User: Which surface of the ChrR-like cupin domain-containing protein from Pseudomonadota does this nanobody cover?

Target: MRHAAGSPPAACPPKEITMIHFTNAQREFAETGIHGIRFASIWGENGNGSDFIEFKAGARFPLHDHEGPEEILMISGRIRFGDLELSAGDYLKIGPGEQHDAQALEDSLFFLAHLGAAVLKE

Starting nanobody: EVQLVESGGGVVQPGRSLRLSCAASGFKLRFWTMHWVRQAPGKGLEWIGNIDLFGTTKYNPSLKSLVTISRDDSTNTLYLQMNSLRAEDTAIYYCARLNLDRDEFDYWGKGTLVTVSS

Modelled complex:
Amino acid sequence: MRHAAGSPPAACPPKEITMIHFTNAQREFAETGIHGIRFASIWGENGNGSDFIEFKAGARFPLHDHEGPEEILMISGRIRFGDLELSAGDYLKIGPGEQHDAQALEDSLFFLAHLGAAVLKE
Amino acid sequence: EVQLVESGGGVVQPGRSLRLSCAASGFKLRFWTMHWVRQAPGKGLEWIGNIDLFGTTKYNPSLKSLVTISRDDSTNTLYLQMNSLRAEDTAIYYCARLNLDRDEFDYWGKGTLVTVSS
Repeated sequence: MRHAAGSPPAACPPKEITMIHFTNAQREFAETGIHGIRFASIWGENGNGSDFIEFKAGARFPLHDHEGPEEILMISGRIRFGDLELSAGDYLKIGPGEQHDAQALEDSLFFLAHLGAAVLKE
Repeated sequence: EVQLVESGGGVVQPGRSLRLSCAASGFKLRFWTMHWVRQAPGKGLEWIGNIDLFGTTKYNPSLKSLVTISRDDSTNTLYLQMNSLRAEDTAIYYCARLNLDRDEFDYWGKGTLVTVSS
């Protein structure tokens, strides 16, 4: 057995990380089927991605969880995520399977990075 | 302008499978709940199922084992896969976009006819 010297290097080529440059001027919000919520996608692939998300005051994202972690950085406004209230500059990380809803207390904008798709629970 | 165009219908034999397409333009379908409905000759509309913006599907319980809804965001296209087709599946098949503010479908395709016949 000639496994020792002939083992190929991890044959998986390195995943090329391509820099993504996304300016404020490129931020174009698209309507969604959820009232008062608009997305400006930065990138997305196989349920992974990063977005800017805009909530009008009173808008509600229904109860859901995710297959992977979700990171939120508040840019402006105030949103209640479950029982937690986030304001500009606040950060929240939500783990896989952790259920939450979200409701804007005022017009709000945040950055979202996620791995895996959301799953509605209501 | 918003437009939905179904395709892939035709005459098929019983027991076969068929995939229908719904090409969307004027909006990004990934951000909307999209539905498939059908209307058999002389019958009312029958809901087949939907896919929401998260990719979660729900189906009419009577059809659940026979159909699959999916989408391709890169081509802005919605799909309906139908298996083990029977004569009772003969119908015009429509895709529709849900308007949440009005709780009704605001855009429909023209439909594509599926005829299941020997």

Model: It covers the target loop from A30 to H35, along with a hydrophobic patch formed by F39, F61, A118 and L120. All structures and binding effects here come from computation, not measurement.

User: Binder F31, in CDR1, rests against target A30, T32 and F39 and shares a backbone hydrogen bond with G33. How does F31I fare against the starting design?

Model: It is predicted to fare worse. No reliable binding pose emerges, perhaps because isoleucine, branched near the backbone, fits poorly where the flat ring lies.

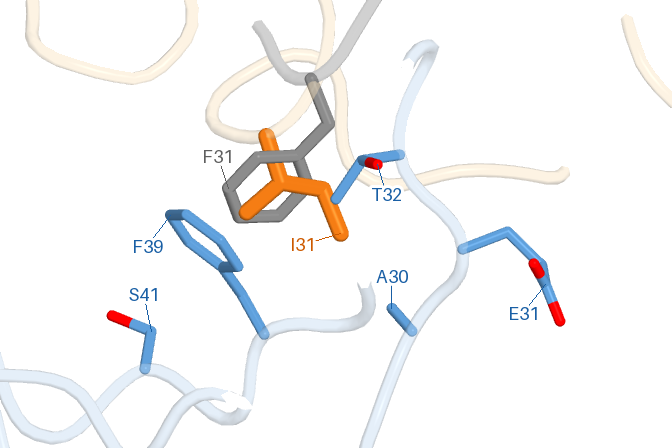
F31I near target A30, T32 and F39, with the old side chain gray, the new one orange and target residues blue. Each close-up shows one of several predicted models, with close polar atoms joined by dashes; the discussion ignores those that don't recur across predictions.

User: Binder R30 grazes target S41, L53 contacts target I34, and N99 has no stable partner. Are R30K, L53M and N99D together likely to reinforce the interaction?

Model: Yes, the prediction is a stronger interaction, making this candidate the running best. K30 still grazes target S41, M53 meets F39, and D99 brushes G33. Flexible methionine may suit that aromatic neighbor, but no single mutation can take the credit.

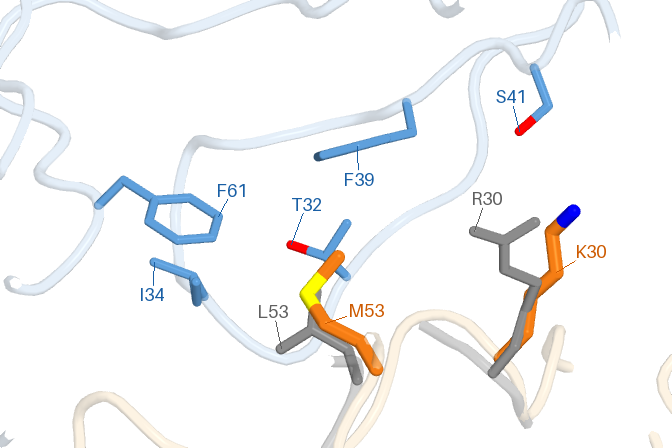
L53M and R30K near target I34, F39, S41 and F61.

User: With those carried forward, binder F31 keeps its contacts. Tighter or looser binding after F31I now?

Model: Much looser, as modelled. Again there is no dependable pose, suggesting that hydrophobicity without a suitable shape is insufficient here.

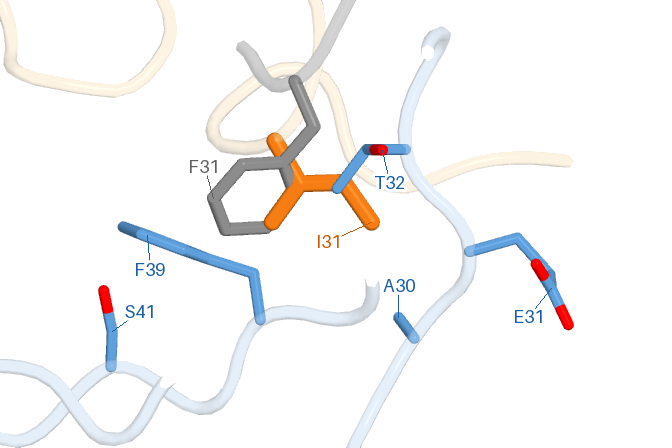
F31I beside target A30, T32 and F39.

User: Binder R102, in CDR3, has no lasting target contact. Does R102D sacrifice binding strength?

Model: No, predicted strength is roughly preserved. Aspartate finds no partner either, which may be why reversing the charge matters little. The running best keeps R102.

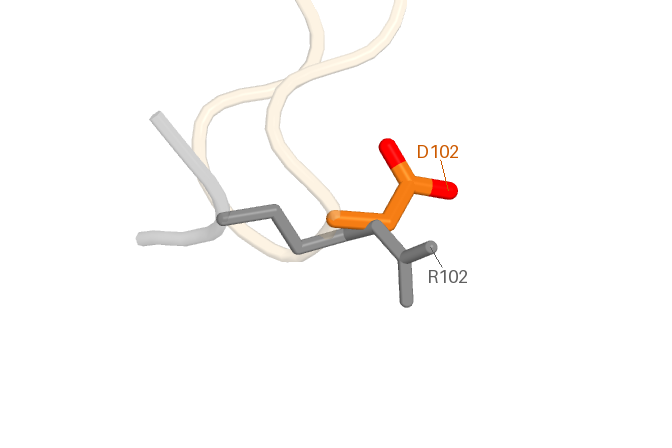
R102D, with no target residue close enough to draw.

User: Binder L29, in CDR1, also lacks a stable contact. Does L29I leave binding unchanged?

Model: No, computed binding goes up, and I29 joins the running best. It does not engage the target either, so contacts do not explain the gain.

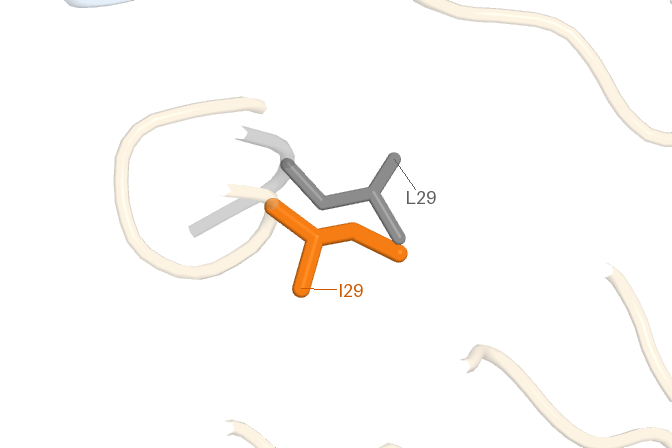
L29I, with no target residue within drawing range.

User: Binder G55, in CDR2, makes no consistent contact. How does G55Q fare compared with the running best?

Model: Far worse, in the prediction. Glutamine adds no steady contact. The loop may need glycine's backbone freedom, or lack room for a side chain.

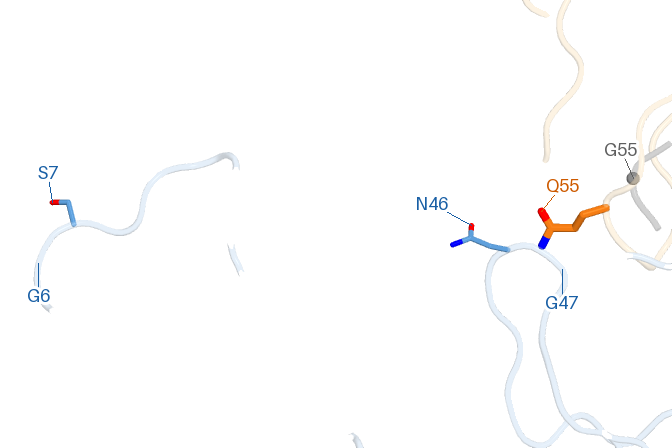
G55Q near target G6, S7, N46 and G47.

User: Binder K28 touches target A30, F31 sits against A30, T32 and F39, and binder F54 meets target F61, A118 and L120. Are K28F, F31Y and F54W likely to reinforce the interaction?

Model: No, they are expected to undermine it severely. F28 and Y31 retain the old contacts, and Y31 adds a hydrogen bond to the target's S41 backbone. W54 trades target L120 for A117. Its larger ring may fit badly, though this candidate cannot separate the three effects.

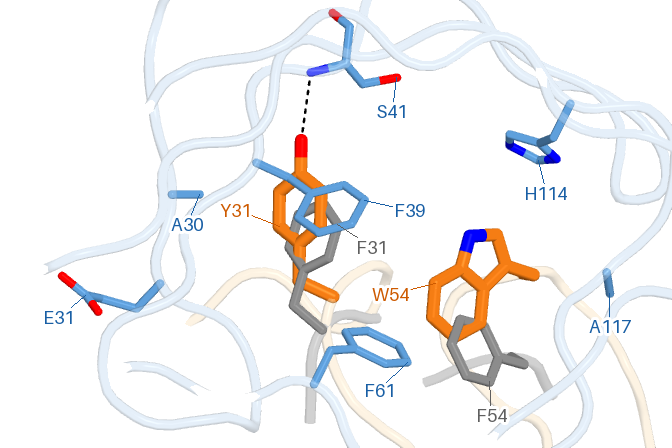
F31Y and F54W with target A30, F39, S41, F61 and A117.

User: Back to binder F31 and its site at target A30, T32 and F39. Tighter or looser after F31Q?

Model: Far looser, by prediction, with no convincing pose. A polar amide is probably a poor substitute for a ring against these largely nonpolar surfaces.

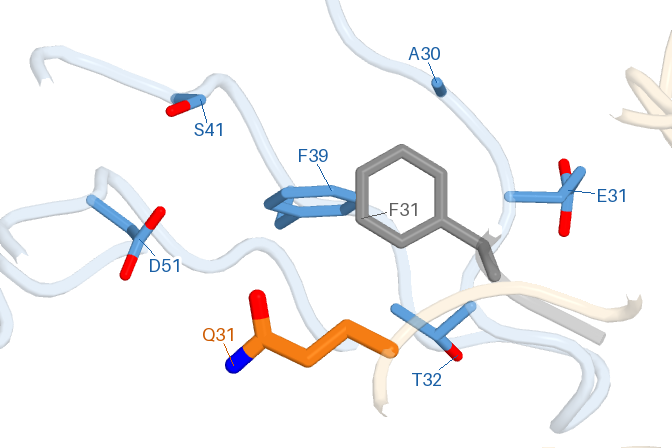
F31Q near target A30, T32, F39 and D51.

User: Does G55H, replacing that binder glycine with no regular partner, sacrifice binding strength?

Model: Yes, much of the predicted strength is lost, and the candidate cannot be placed with confidence. Two different side chains now fare badly here, supporting a need for glycine's smallness or flexibility.

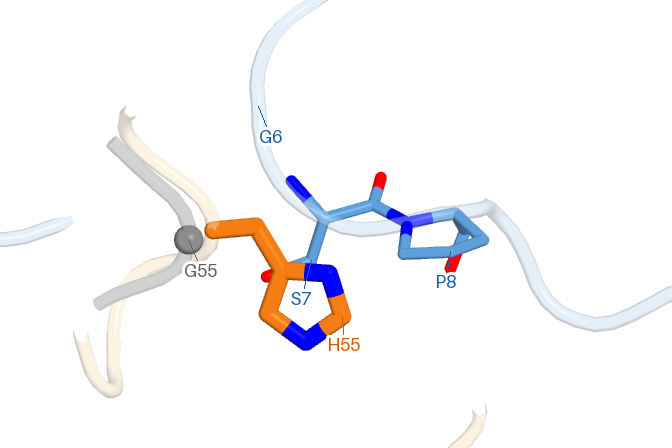
G55H laid onto the earlier design's pose, near target G6, S7 and P8.

User: Binder F54 lies against target F61, A118 and L120. Does F54Y leave binding unchanged?

Model: No, modelled binding drops sharply. Y54 keeps only target F61, and binder W32 loses its contact with target E31. The added hydroxyl may be hard to bury in this hydrophobic patch, displacing the ring.

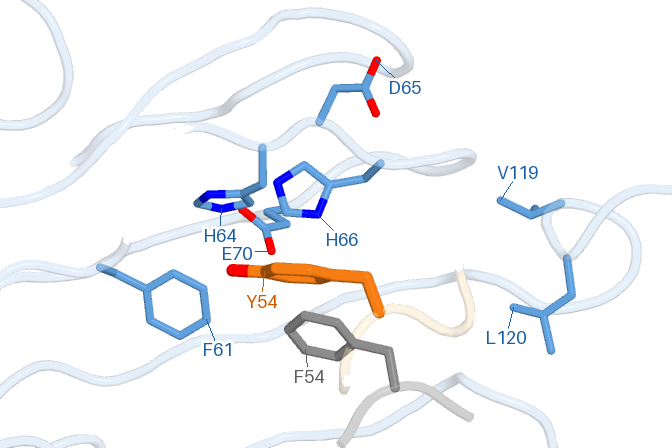
F54Y among target F61, H64, H66, E70 and L120.

User: Binder D101, in CDR3, touches target I34 and H35 and hydrogen bonds to the H35 backbone. How does D101V fare?

Model: It is computed to fare worse. V101 touches target H35 without the hydrogen bond. Binder M53 loses target F61, and binder L100 exchanges its backbone bond with target G33 for simple packing. A branched, nonpolar side chain seems ill suited to this polar spot.

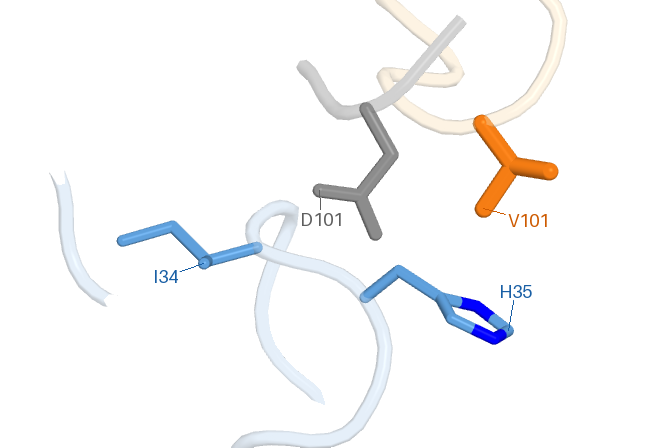
D101V beside target I34 and H35.

User: Starting from that same aspartate against target I34 and H35, is D101S likely to reinforce the interaction?

Model: Yes, reinforcement is predicted, and this becomes the running best. S101 touches target H35, bonds to its backbone and adds a backbone bond with G33. Binder D99 and R102 now contact H35 too, D99 with a hydrogen bond. Small, polar serine plausibly lets CDR3 settle closer.

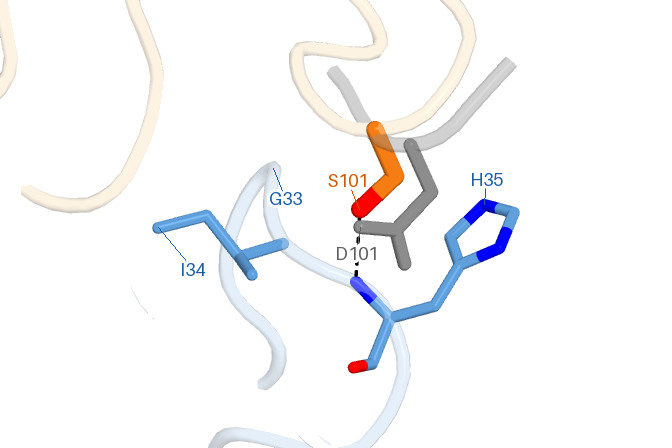
D101S with target G33, I34 and H35.

User: Binder F31 still covers target A30, T32 and F39. Tighter or looser after F31K?

Model: Much looser is the expectation, and no trustworthy pose appears. Burying lysine's charge beside target F39 is probably costly.

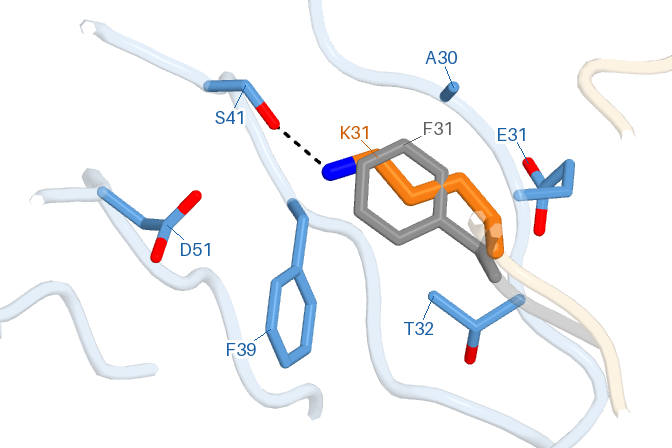
F31K near target A30, T32, F39 and D51.

User: Does F31Y alone, at that same site, sacrifice binding strength?

Model: No, computed strength is about the same. Y31 keeps all three packing partners and the backbone bond to target G33, presumably because the ring survives. This points toward K28F, F54W or the combination as the cause of the earlier loss. The running best retains F31.

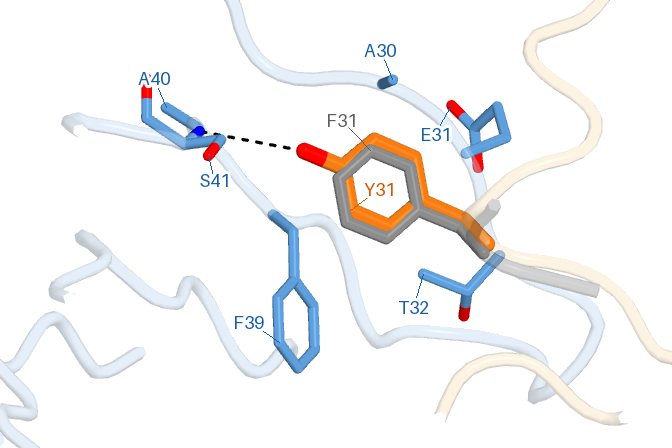
F31Y beside target A30, T32, F39 and S41.

User: Does F31M, removing the ring from those contacts, leave binding unchanged?

Model: Yes, essentially unchanged in the prediction, so F31 stays. M31 contacts target T32 and F39, though it loses A30 and the G33 bond. Aromaticity appears dispensable if a pliable hydrophobic chain can fill the space.

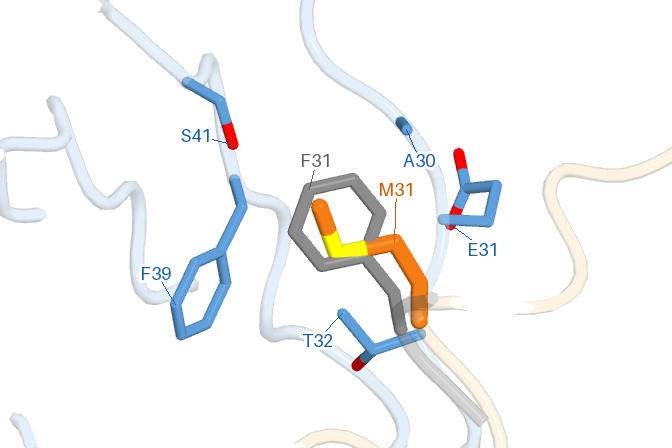
F31M beside target A30, T32 and F39.

User: Binder F31 holds its usual site, M53 touches target F39 and F61, and binder L100 contacts target I34 and bonds to the G33 backbone. How do F31L, M53F and L100E fare together?

Model: Far worse, as modelled, and the pose shifts. L31 keeps the old contacts, F53 adds target T32 and I34, and binder F54 reaches target H64. But E100 only skims G33, binder D99 loses target H35, and S101 loses its G33 bond. Extra packing apparently cannot offset a loosened CDR3, although no individual mutation can be blamed.

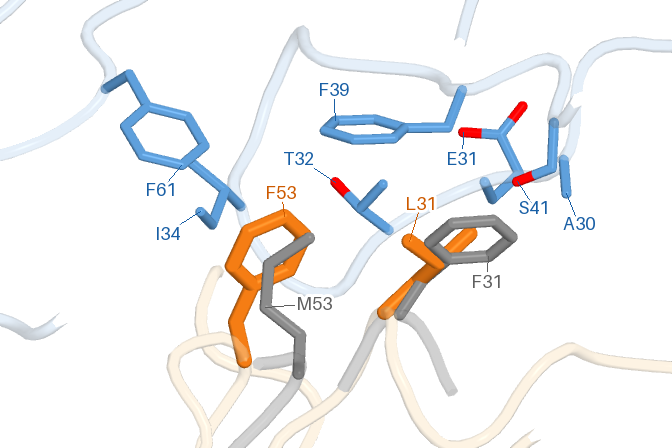
F31L and M53F with target T32, I34, F39 and F61.

User: Binder S101 touches target H35 and bonds to the backbones of G33 and H35. Is S101Q likely to reinforce the interaction?

Model: No, it is predicted to undermine it. Q101 touches and hydrogen bonds to target H35, but both bonds to the backbone disappear, and binder D99 and R102 lose H35. The longer side chain may hold the loop away.

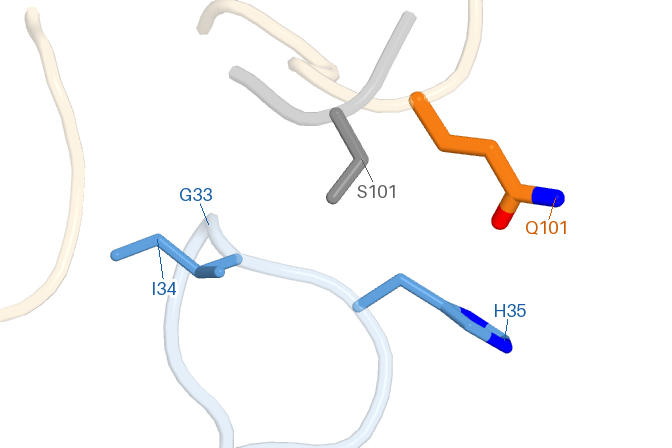
S101Q with target G33, I34 and H35.

User: Which candidate is best overall?

Model: The one carrying L29I, R30K, L53M, N99D and D101S. It is predicted to bind far better than the start, with moderate confidence in the modelled interface.

Its sequence: EVQLVESGGGVVQPGRSLRLSCAASGFKIKFWTMHWVRQAPGKGLEWIGNIDMFGTTKYNPSLKSLVTISRDDSTNTLYLQMNSLRAEDTAIYYCARLDLSRDEFDYWGKGTLVTVSS

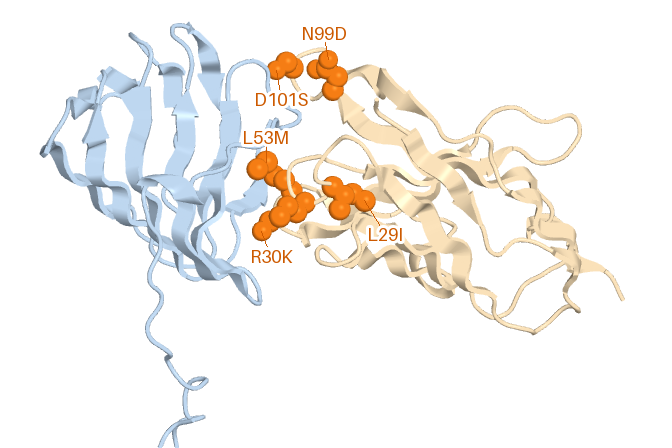
The final complex, with the target pale blue, the binder pale orange and side chains that differ from the start as orange spheres.

User: What does this target want from a binder?

Model: The predictions favor two hydrophobic anchors and a closely hydrogen-bonded CDR3. Binder position 31, against target T32 and F39, accepts phenylalanine, tyrosine or methionine, while isoleucine, glutamine and lysine are disfavored. Position 54 prefers phenylalanine to tyrosine against target F61, A118 and L120. Alongside them, binder W32 covers target E31 to G33, and M53 spans target F39 and F61.

In CDR3, they favor small, polar serine at 101 over aspartate, valine or glutamine, with binder D99, L100 and R102 helping to grip target G33 to H35. Away from direct contacts, they favor isoleucine at binder position 29 and keeping glycine at 55, where bulkier replacements are best avoided.